The target is bacterial NADH-quinone oxidoreductase subunit C.

Target sequence: MTRNDLVVDKLRAALGAAVEEISDFRDERTIFVPKNKLIETCRLLRDDPALRYNFLSDIVADDYLPDFPRFVVSYHLLSMPNKHRLRLRVWVDDPDDGPPTLADVWPIATWLEMEVYDLMGVRFAGNGSLRRLFLPEDWQGHPLRKDYPLGYEEVQFSFNWQEIDAKKPYAKQ

Starting minibinder sequence: MTREERIKEAKELAEEMEKEFLKIVEEHGYDATDEALKKYANKFLELIEKFPEDREDIYDIFRESFDKVYKELEQ

Here is the predicted structure of the unmutated complex.
């Protein structure tokens, strides 16, 4: 039994229908779960003695405009004891009604959710720390969305690329 | 405080985090890192509140440090 098979077996035994679509790429399994089962799924993945996904390494949002549901939020997990990676994905219809925060499951989620909010505008329910990280607090819009204004996007992109290069840690030291 | 001093404070906190994670893993195993993650996540948030003009730099420092620990522990 592979670790990918073990994860699915554990999730199905505990959560039933919470395990939706399953796919694999380069030995990393992706599992879609419903938004309303996300916290329970993550606590099982973290706490089950055979699983122990104790690190959340990244949260990424993708915009599939004009498709519906429009957004997917991906959670990249690592079990350090088992040296095994897993990706969870959640469909998001309305970015203002996003997934629940995972800050109580993995403390790093507070930070990773801020990044997604800043760039993609997905609001994680219960994260009281959401704010702009890269853009000014009064900046209008979320630049990685597909419907971000083209002219506005070009100006921001050109400005941000030059600013980002100047702000690299080496250049700022 | 100069910007250089503010950034140095963030880098020192990142180094402290990296050392503490490695020590915890060696002494108590991988599952014992949750309280350290909560501690340092909160300390970095306090640092952004203290130095809001440097929030992007502080986040980059924290993120680079976290990614370094993640990569080292993954191997």
């Amino acid at each position: 039994m592979t670790r990918n098979d073990l994860v699915v077996d554990k999730l199905r035994a505990a959560l039933g229908a919470a395990v939706e679509e399953i796919s694999d790429f380069r030995d990393e399994r992706t599992i879609f779960v419903p938004k309303n089962k996300l916290i329970e799924t993550c606590r099982l993945l973290r706490d089950d003695p055979a699983l122990r996904y104790n690190f959340l390494s990244d949260i990424v949002a993708d915009d599939y405009l004009p498709d519906f549901p429009r957004f997917v939020v991906s959670y990249h997990l690592l079990s350090m004891p088992n040296k095994h990676r897993l990706r969870l994905r959640v469909w998001v219809d309305d970015p203002d009604d996003g997934p629940p925060t995972l800050a109580d499951v993995w403390p790093i989620a507070t930070w990773l959710e801020m990044e997604v909010y800043d760039l993609m505008g997905v609001r994680f329910a219960g994260n009281g720390s959401l704010r702009r990280l890269f853009l000014p607090e009064d900046w209008q819009g979320h630049p990685l969305r597909k419907d971000y204004p083209l002219g506005y996007e070009e100006v921001q992109f050109s400005f941000n690329w030059q600013e980002i290069d100047a702000k690299k840690p080496y250049a700022k030291q | 405080m100069t910007r250089e001093e503010r950034i140095k404070e963030a880098k020192e906190l990142a180094e402290e985090m990296e050392k503490e994670f490695l020590k915890i893993v060696e002494e108590h195993g991988y599952d014992a890192t949750d309280e350290a993650l909560k501690k340092y996540a909160n300390k970095f948030l306090e640092l952004i509140e203290k130095f809001p003009e440097d929030r992007e730099d502080i986040y980059d420092i924290f993120r680079e440090s976290f990614d370094k620990v993640y990569k080292e522990l993954e191997q």

Nothing here has been measured: both the structures and the effects on binding are computed predictions.

The first mutant carries A41I, and its predicted affinity for the target is greatly improved over the starting design. In the binder's second helix, alanine touches target P107 and makes a backbone hydrogen bond to target W111. Isoleucine loses that bond but reaches target I108 as well as P107, a nonpolar surface that plausibly suits a branched hydrocarbon. Other contacts also move, so this packing may not be the cause: binder D34 meets target P107, while binder F66 leaves target S57 and binder L73 loses its hydrogen bond to target K83. This mutant becomes the reference, the design on which further mutations are made.

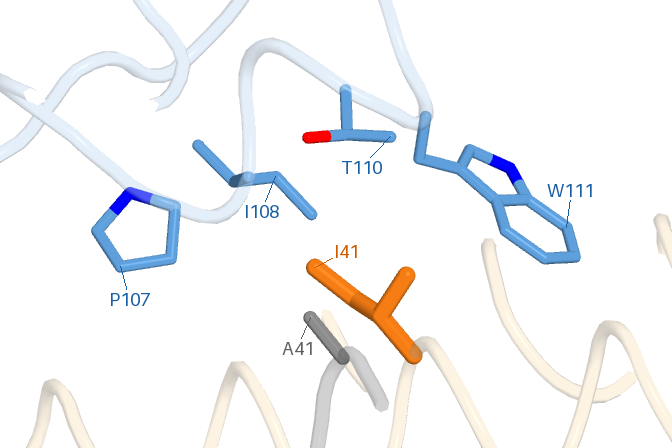
A41I, with the old side chain in gray, the new one in orange, and target P107, I108, T110 and W111 in blue. Here and below, any dashes link polar atoms that lie close in one sampled model; only those that persist from model to model count as bonds in the text.

The R55Y, F62M and R63H mutant should bind far less tightly than the reference. All three mutations lie in the binder's third helix. R55 hydrogen-bonds to the backbone of target L135, rests against P136 and pairs with E137, whereas tyrosine only grazes P136. Methionine at 62 keeps target W111 but loses I108. Histidine at 63 makes no lasting contact where arginine forms salt bridges with target D58 and E115, and the binder shifts on the target. Losing the charge pairs is a likely cost, although the mutations cannot be judged separately. None is kept.

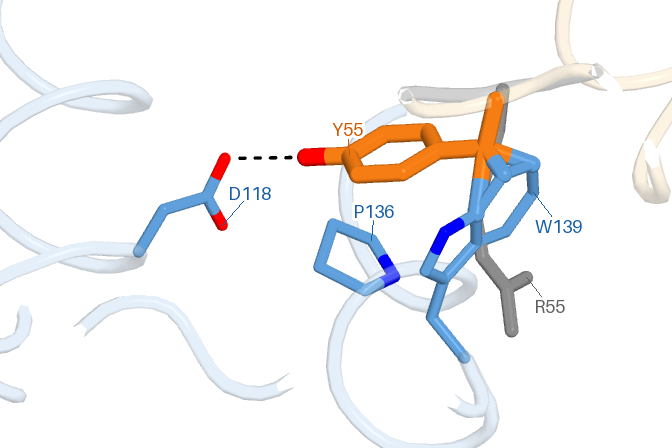
R55Y near target D118, P136 and W139, with the old binder overlaid on the new pose.

With I41S, predicted binding is about unchanged from the reference. Serine gives up isoleucine's contacts with target P107 and I108, and instead touches and hydrogen-bonds to target W111. Farther away, binder Y70 loses its hold on target S57, L78 and R85. Since a small polar residue does about as well as isoleucine, hydrophobic bulk alone cannot explain the advantage over alanine; the two may succeed by different routes. I41 stays.

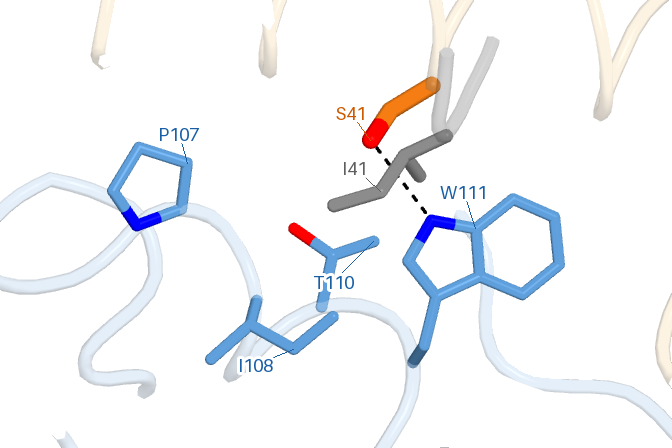
I41S beside target P107, I108, T110 and W111.

Set against the reference, the K38Q, Y59F and F62I mutant is predicted to be a weaker binder. Glutamine at 38, in the second helix, touches target P107 as lysine does. Phenylalanine at 59 keeps tyrosine's neighbors, target W111, E115, L133 and F134, but has no hydroxyl to hydrogen-bond to E115. Isoleucine at 62 retains target W111 and loses I108, and binder Y70 separates from target L78 and R85. The missing polar bonds and the reduced packing could both contribute. The reference stands.

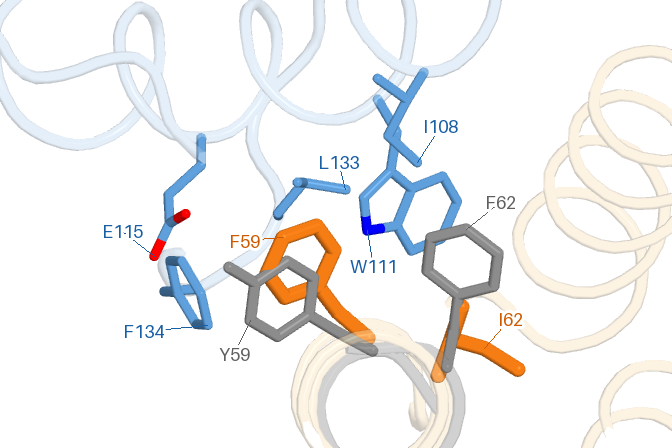
Y59F and F62I with target I108, W111, E115, L133 and F134.

The next mutant combines L37M, Y59R and D60E, and its predicted affinity improves. Methionine at 37, in the second helix, covers target P107 and I108 just as leucine does, and neither acid at 60 has a stable target contact. Arginine at 59 still lies along target W111, L133 and F134, but replaces tyrosine's hydrogen bond to E115 with a salt bridge. Binder I41 also gains contact with target W111. A long side chain with a positive tip seems well matched to an acid among nonpolar residues, though Y59R is not tested alone. All three mutations enter the reference.

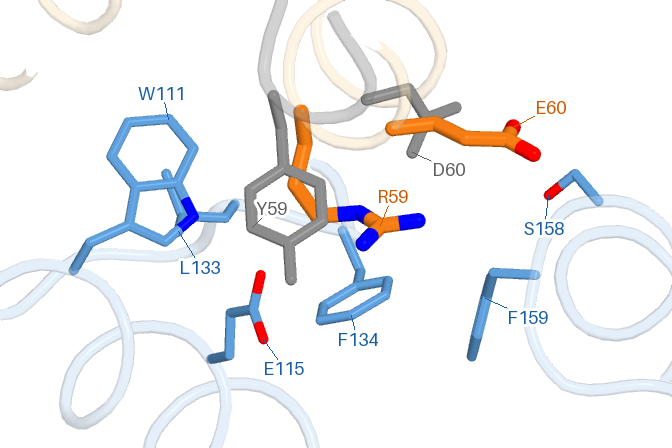
Y59R and D60E with target W111, E115, L133, F134, S158 and F159.

The K38V mutant should bind about as well as the reference. Lysine and valine both lean on target P107, which suggests that this contact needs only some hydrocarbon and depends little on the charge. The mutation is not carried forward.

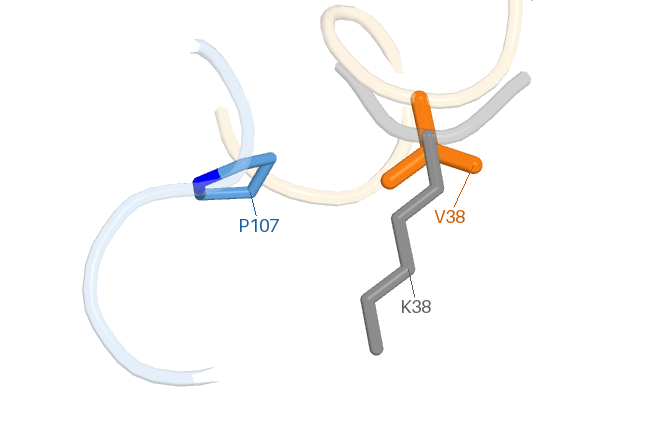
K38V next to target P107.

With R55Q, modelled binding deteriorates relative to the reference. Arginine lies against L133 and P136 in a target loop and hydrogen-bonds to the backbone of L135. The shorter, neutral glutamine only brushes target R132, L133 and L135. Contact with the loop is looser, but that alone may not account for the decline. R55 is retained.

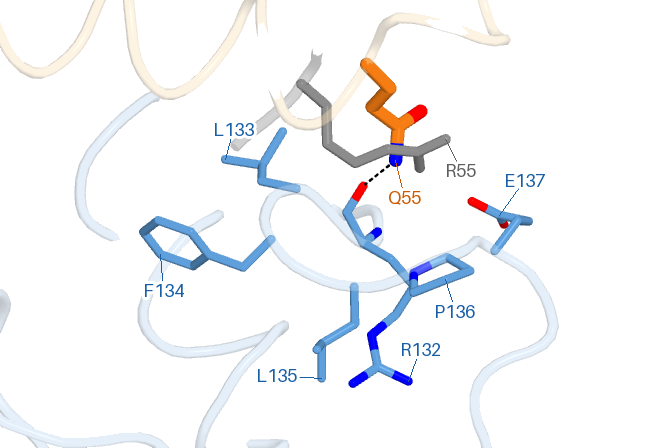
R55Q along the target loop from R132 to E137.

Compared with the reference, the Y30F mutant is essentially indistinguishable in predicted binding. Tyrosine, in a binder loop, touches target M80; phenylalanine reaches target N54 and F55 as well. The hydroxyl appears dispensable, and the wider contact brings no evident benefit. The reference keeps Y30.

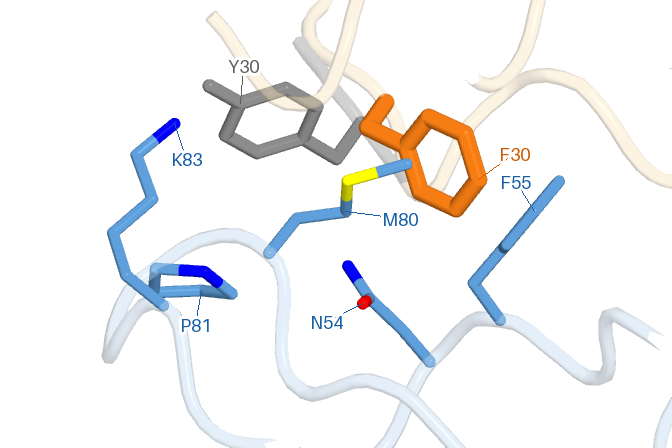
Y30F with target N54, F55, M80, P81 and K83.

For F66V, predicted affinity for the target improves. Phenylalanine in the third helix contacts target F55 and I108, while the smaller valine touches only I108. Around it, binder Y30 and L73 both gain contact with target F55, binder D34 forms a salt bridge with target R46, and binder F62 loses target I108. Valine's own contacts do not explain the gain, but removing the ring may let other residues settle more favorably against the target. This mutant becomes the reference.

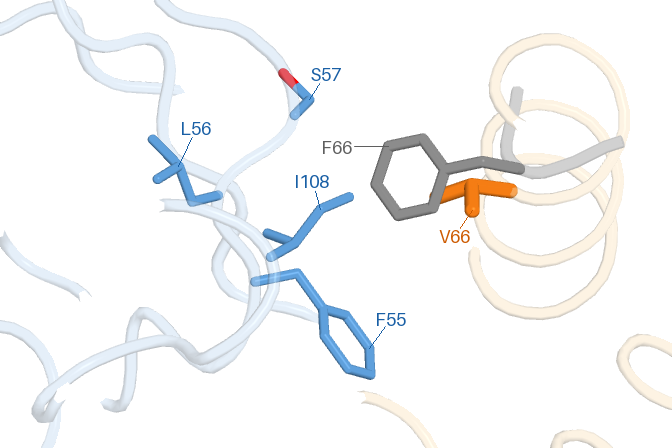
F66V beside target F55, L56, S57 and I108.

The E56L mutant is expected to bind much as the reference does. Glutamate at this third-helix position only skims target F134. Leucine makes fuller contact with the ring, as suits a nonpolar side chain, while binder R59 loses some packing against target E115. The two changes may offset each other, or neither may matter much. E56 remains.

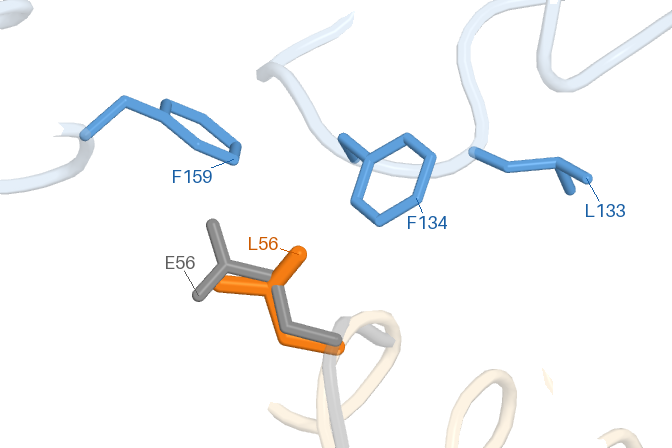
E56L near target L133, F134 and F159.

With R55A, computed binding holds at about the level of the reference. Arginine's contact with target F134 and its hydrogen bond to the L135 backbone give way to faint contacts with L133 and F134. Binder I48 now meets target F134 and may compensate. The backbone bond therefore looks dispensable here. The contacts do not settle why alanine is tolerated when glutamine is not, and the two are tested on references that differ by F66V. The mutation is not adopted.

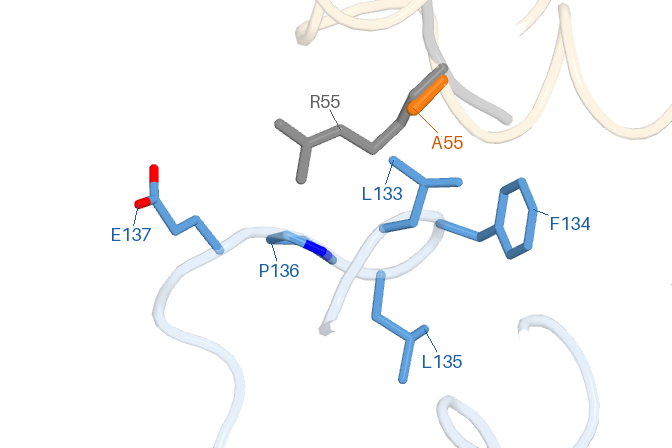
R55A along the target loop from L133 to E137.

Set against the reference, the F44R mutant is predicted to be far inferior in binding. Phenylalanine in the second helix rests against target W111. With arginine there, the binder cannot be placed reliably on the target, so no new contacts can be described. A plausible reading is that a charge is poorly accommodated in this nonpolar spot, whether it disturbs the interface or the binder's own fold. F44 stays.

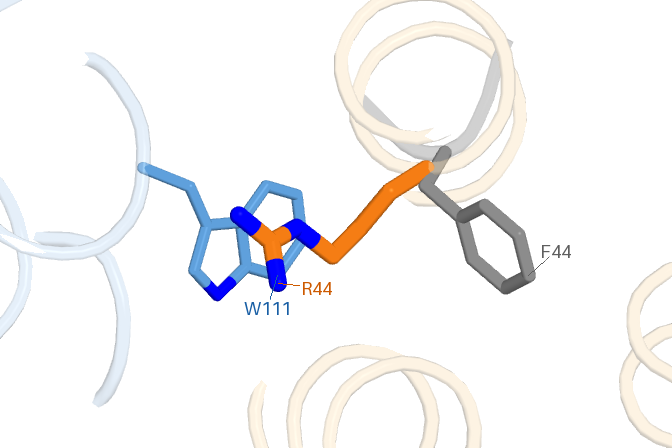
F44R and target W111, with the mutant overlaid on the earlier design's pose.

For D34W, predicted affinity is roughly maintained. Aspartate in the second helix forms a salt bridge with target R46 and touches P107. Tryptophan lies against both, apparently exchanging a charge pair for surface contact at little net cost. Elsewhere, binder R55 and R59 gain target L133, and binder F62 replaces V66 against target I108. The reference is unchanged.

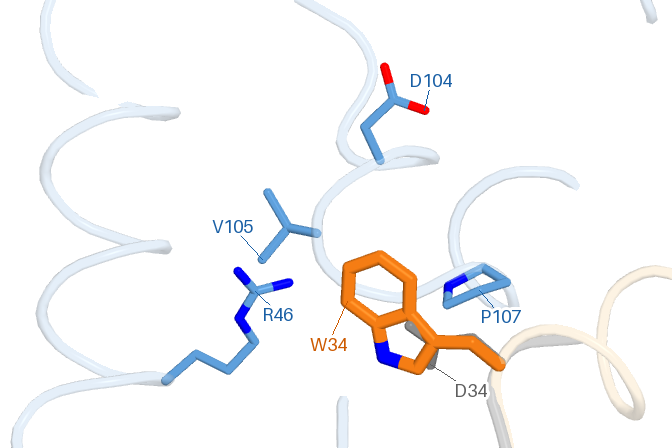
D34W with target R46, D104, V105 and P107, the old binder overlaid on the new pose.

The R63Y mutant should bind much more weakly than the reference. Arginine bridges the target acids D58 and E115 and touches L112. Tyrosine remains well engaged, contacting target W111, L112 and E115 and hydrogen-bonding to W111 and E115, but it has no charge and loses D58. Binder Y30, D31 and I41 also lose their contacts with target P81, N54 and I108, respectively. This single mutation suggests that neutral hydrogen bonds are a poor substitute for a positive charge between these acids. R63 is kept.

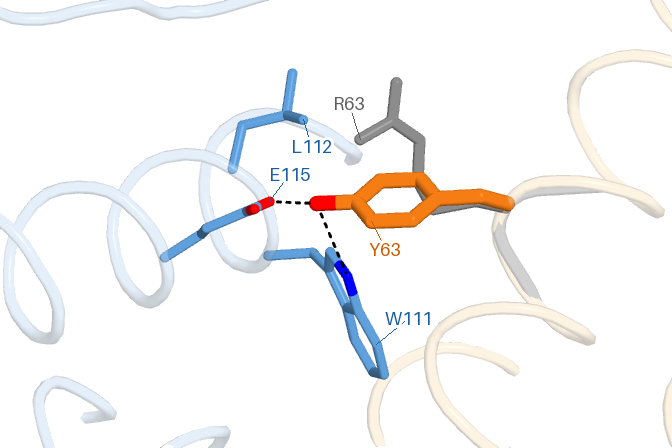
R63Y with target W111, L112 and E115, the old binder overlaid on the new pose.

With R59L, F62M and R63Q together, predicted binding deteriorates sharply. Leucine at 59 keeps target W111 but loses F134 and the salt bridge to E115. Methionine at 62 touches target W111 as phenylalanine does. Glutamine at 63 loses the bridges to target D58 and E115 and scarcely reaches S57 and L112. The salt bridge from binder E49 to target R131 also disappears. No one mutation can be blamed, but the result fits a need for positive partners at the target's acidic patch. All three are dropped.

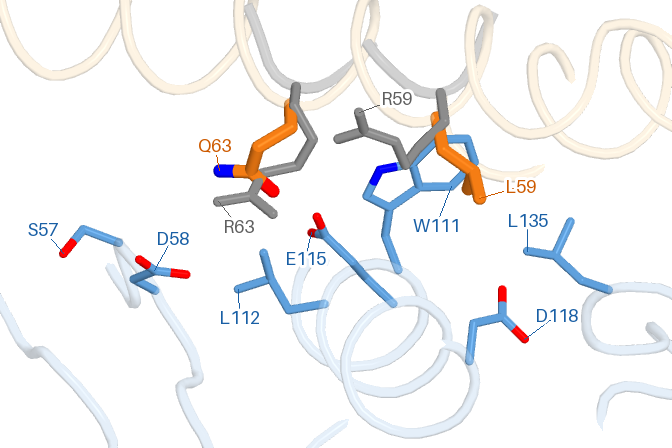
R63Q and R59L with target S57, D58, W111, L112, E115, D118 and L135.

Compared with the reference, the E74D mutant shows about the same predicted binding. Glutamate, at the end of the third helix, touches target L78 and M80 and pairs with R85. The shorter aspartate loses these contacts, keeps the backbone hydrogen bond to target K83 and forms a salt bridge with that lysine. Either basic partner seems to serve. E74 is retained.

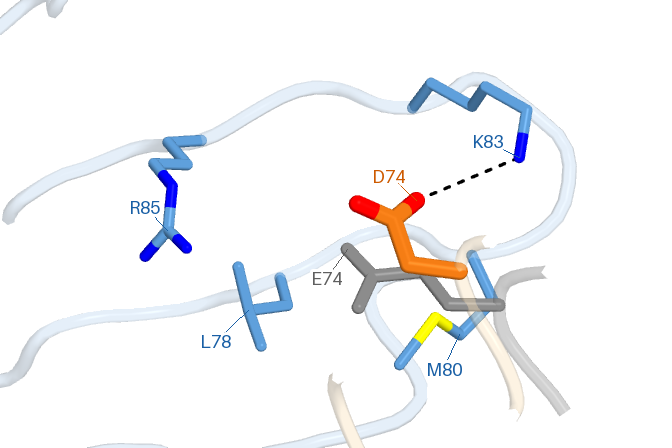
E74D beside target L78, M80, K83 and R85.

The best design overall carries L37M, A41I, Y59R, D60E and F66V. It is predicted to bind far better than the starting design, and its interface is modelled with confidence.

Final sequence: MTREERIKEAKELAEEMEKEFLKIVEEHGYDATDEAMKKYINKFLELIEKFPEDREDIREIFRESVDKVYKELEQ

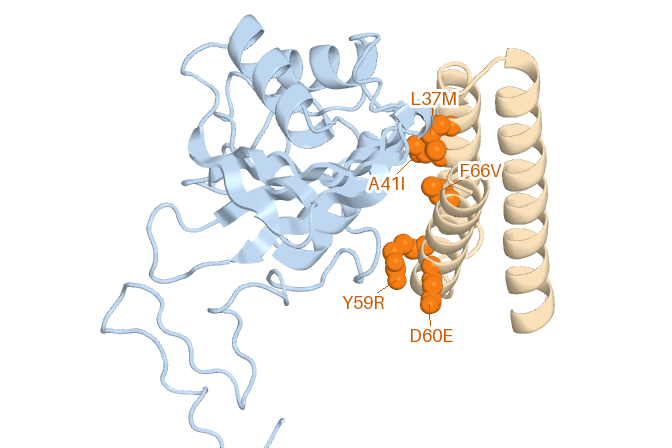
The final complex, with the target in pale blue, the binder in pale orange and the side chains that differ from the start as orange spheres.

The predictions favor a binder that brings positive charge to target D58 and E115 and nonpolar side chains to target P107, I108 and W111. Arginine at binder position 63 has the clearest support, since it reaches both acids. Arginine at 59 adds a salt bridge to target E115 while lying against W111 and F134, although its evidence comes only from combined mutations. Binder F44, L45 and F62 gather around target W111, with M37 and I41 covering the adjacent nonpolar surface. At binder position 41, isoleucine is much preferred to alanine, with serine about as good, and at 66 valine is preferred to phenylalanine.

The surrounding binder positions are more permissive: Y30F, D34W, K38V, E56L and E74D each leave predicted binding about level, and position 55 tolerates alanine, though glutamine fares worse than arginine. The changes to avoid are replacing the aromatic ring at 44 with arginine and removing the positive charge at 63, even for a residue that still makes hydrogen bonds there.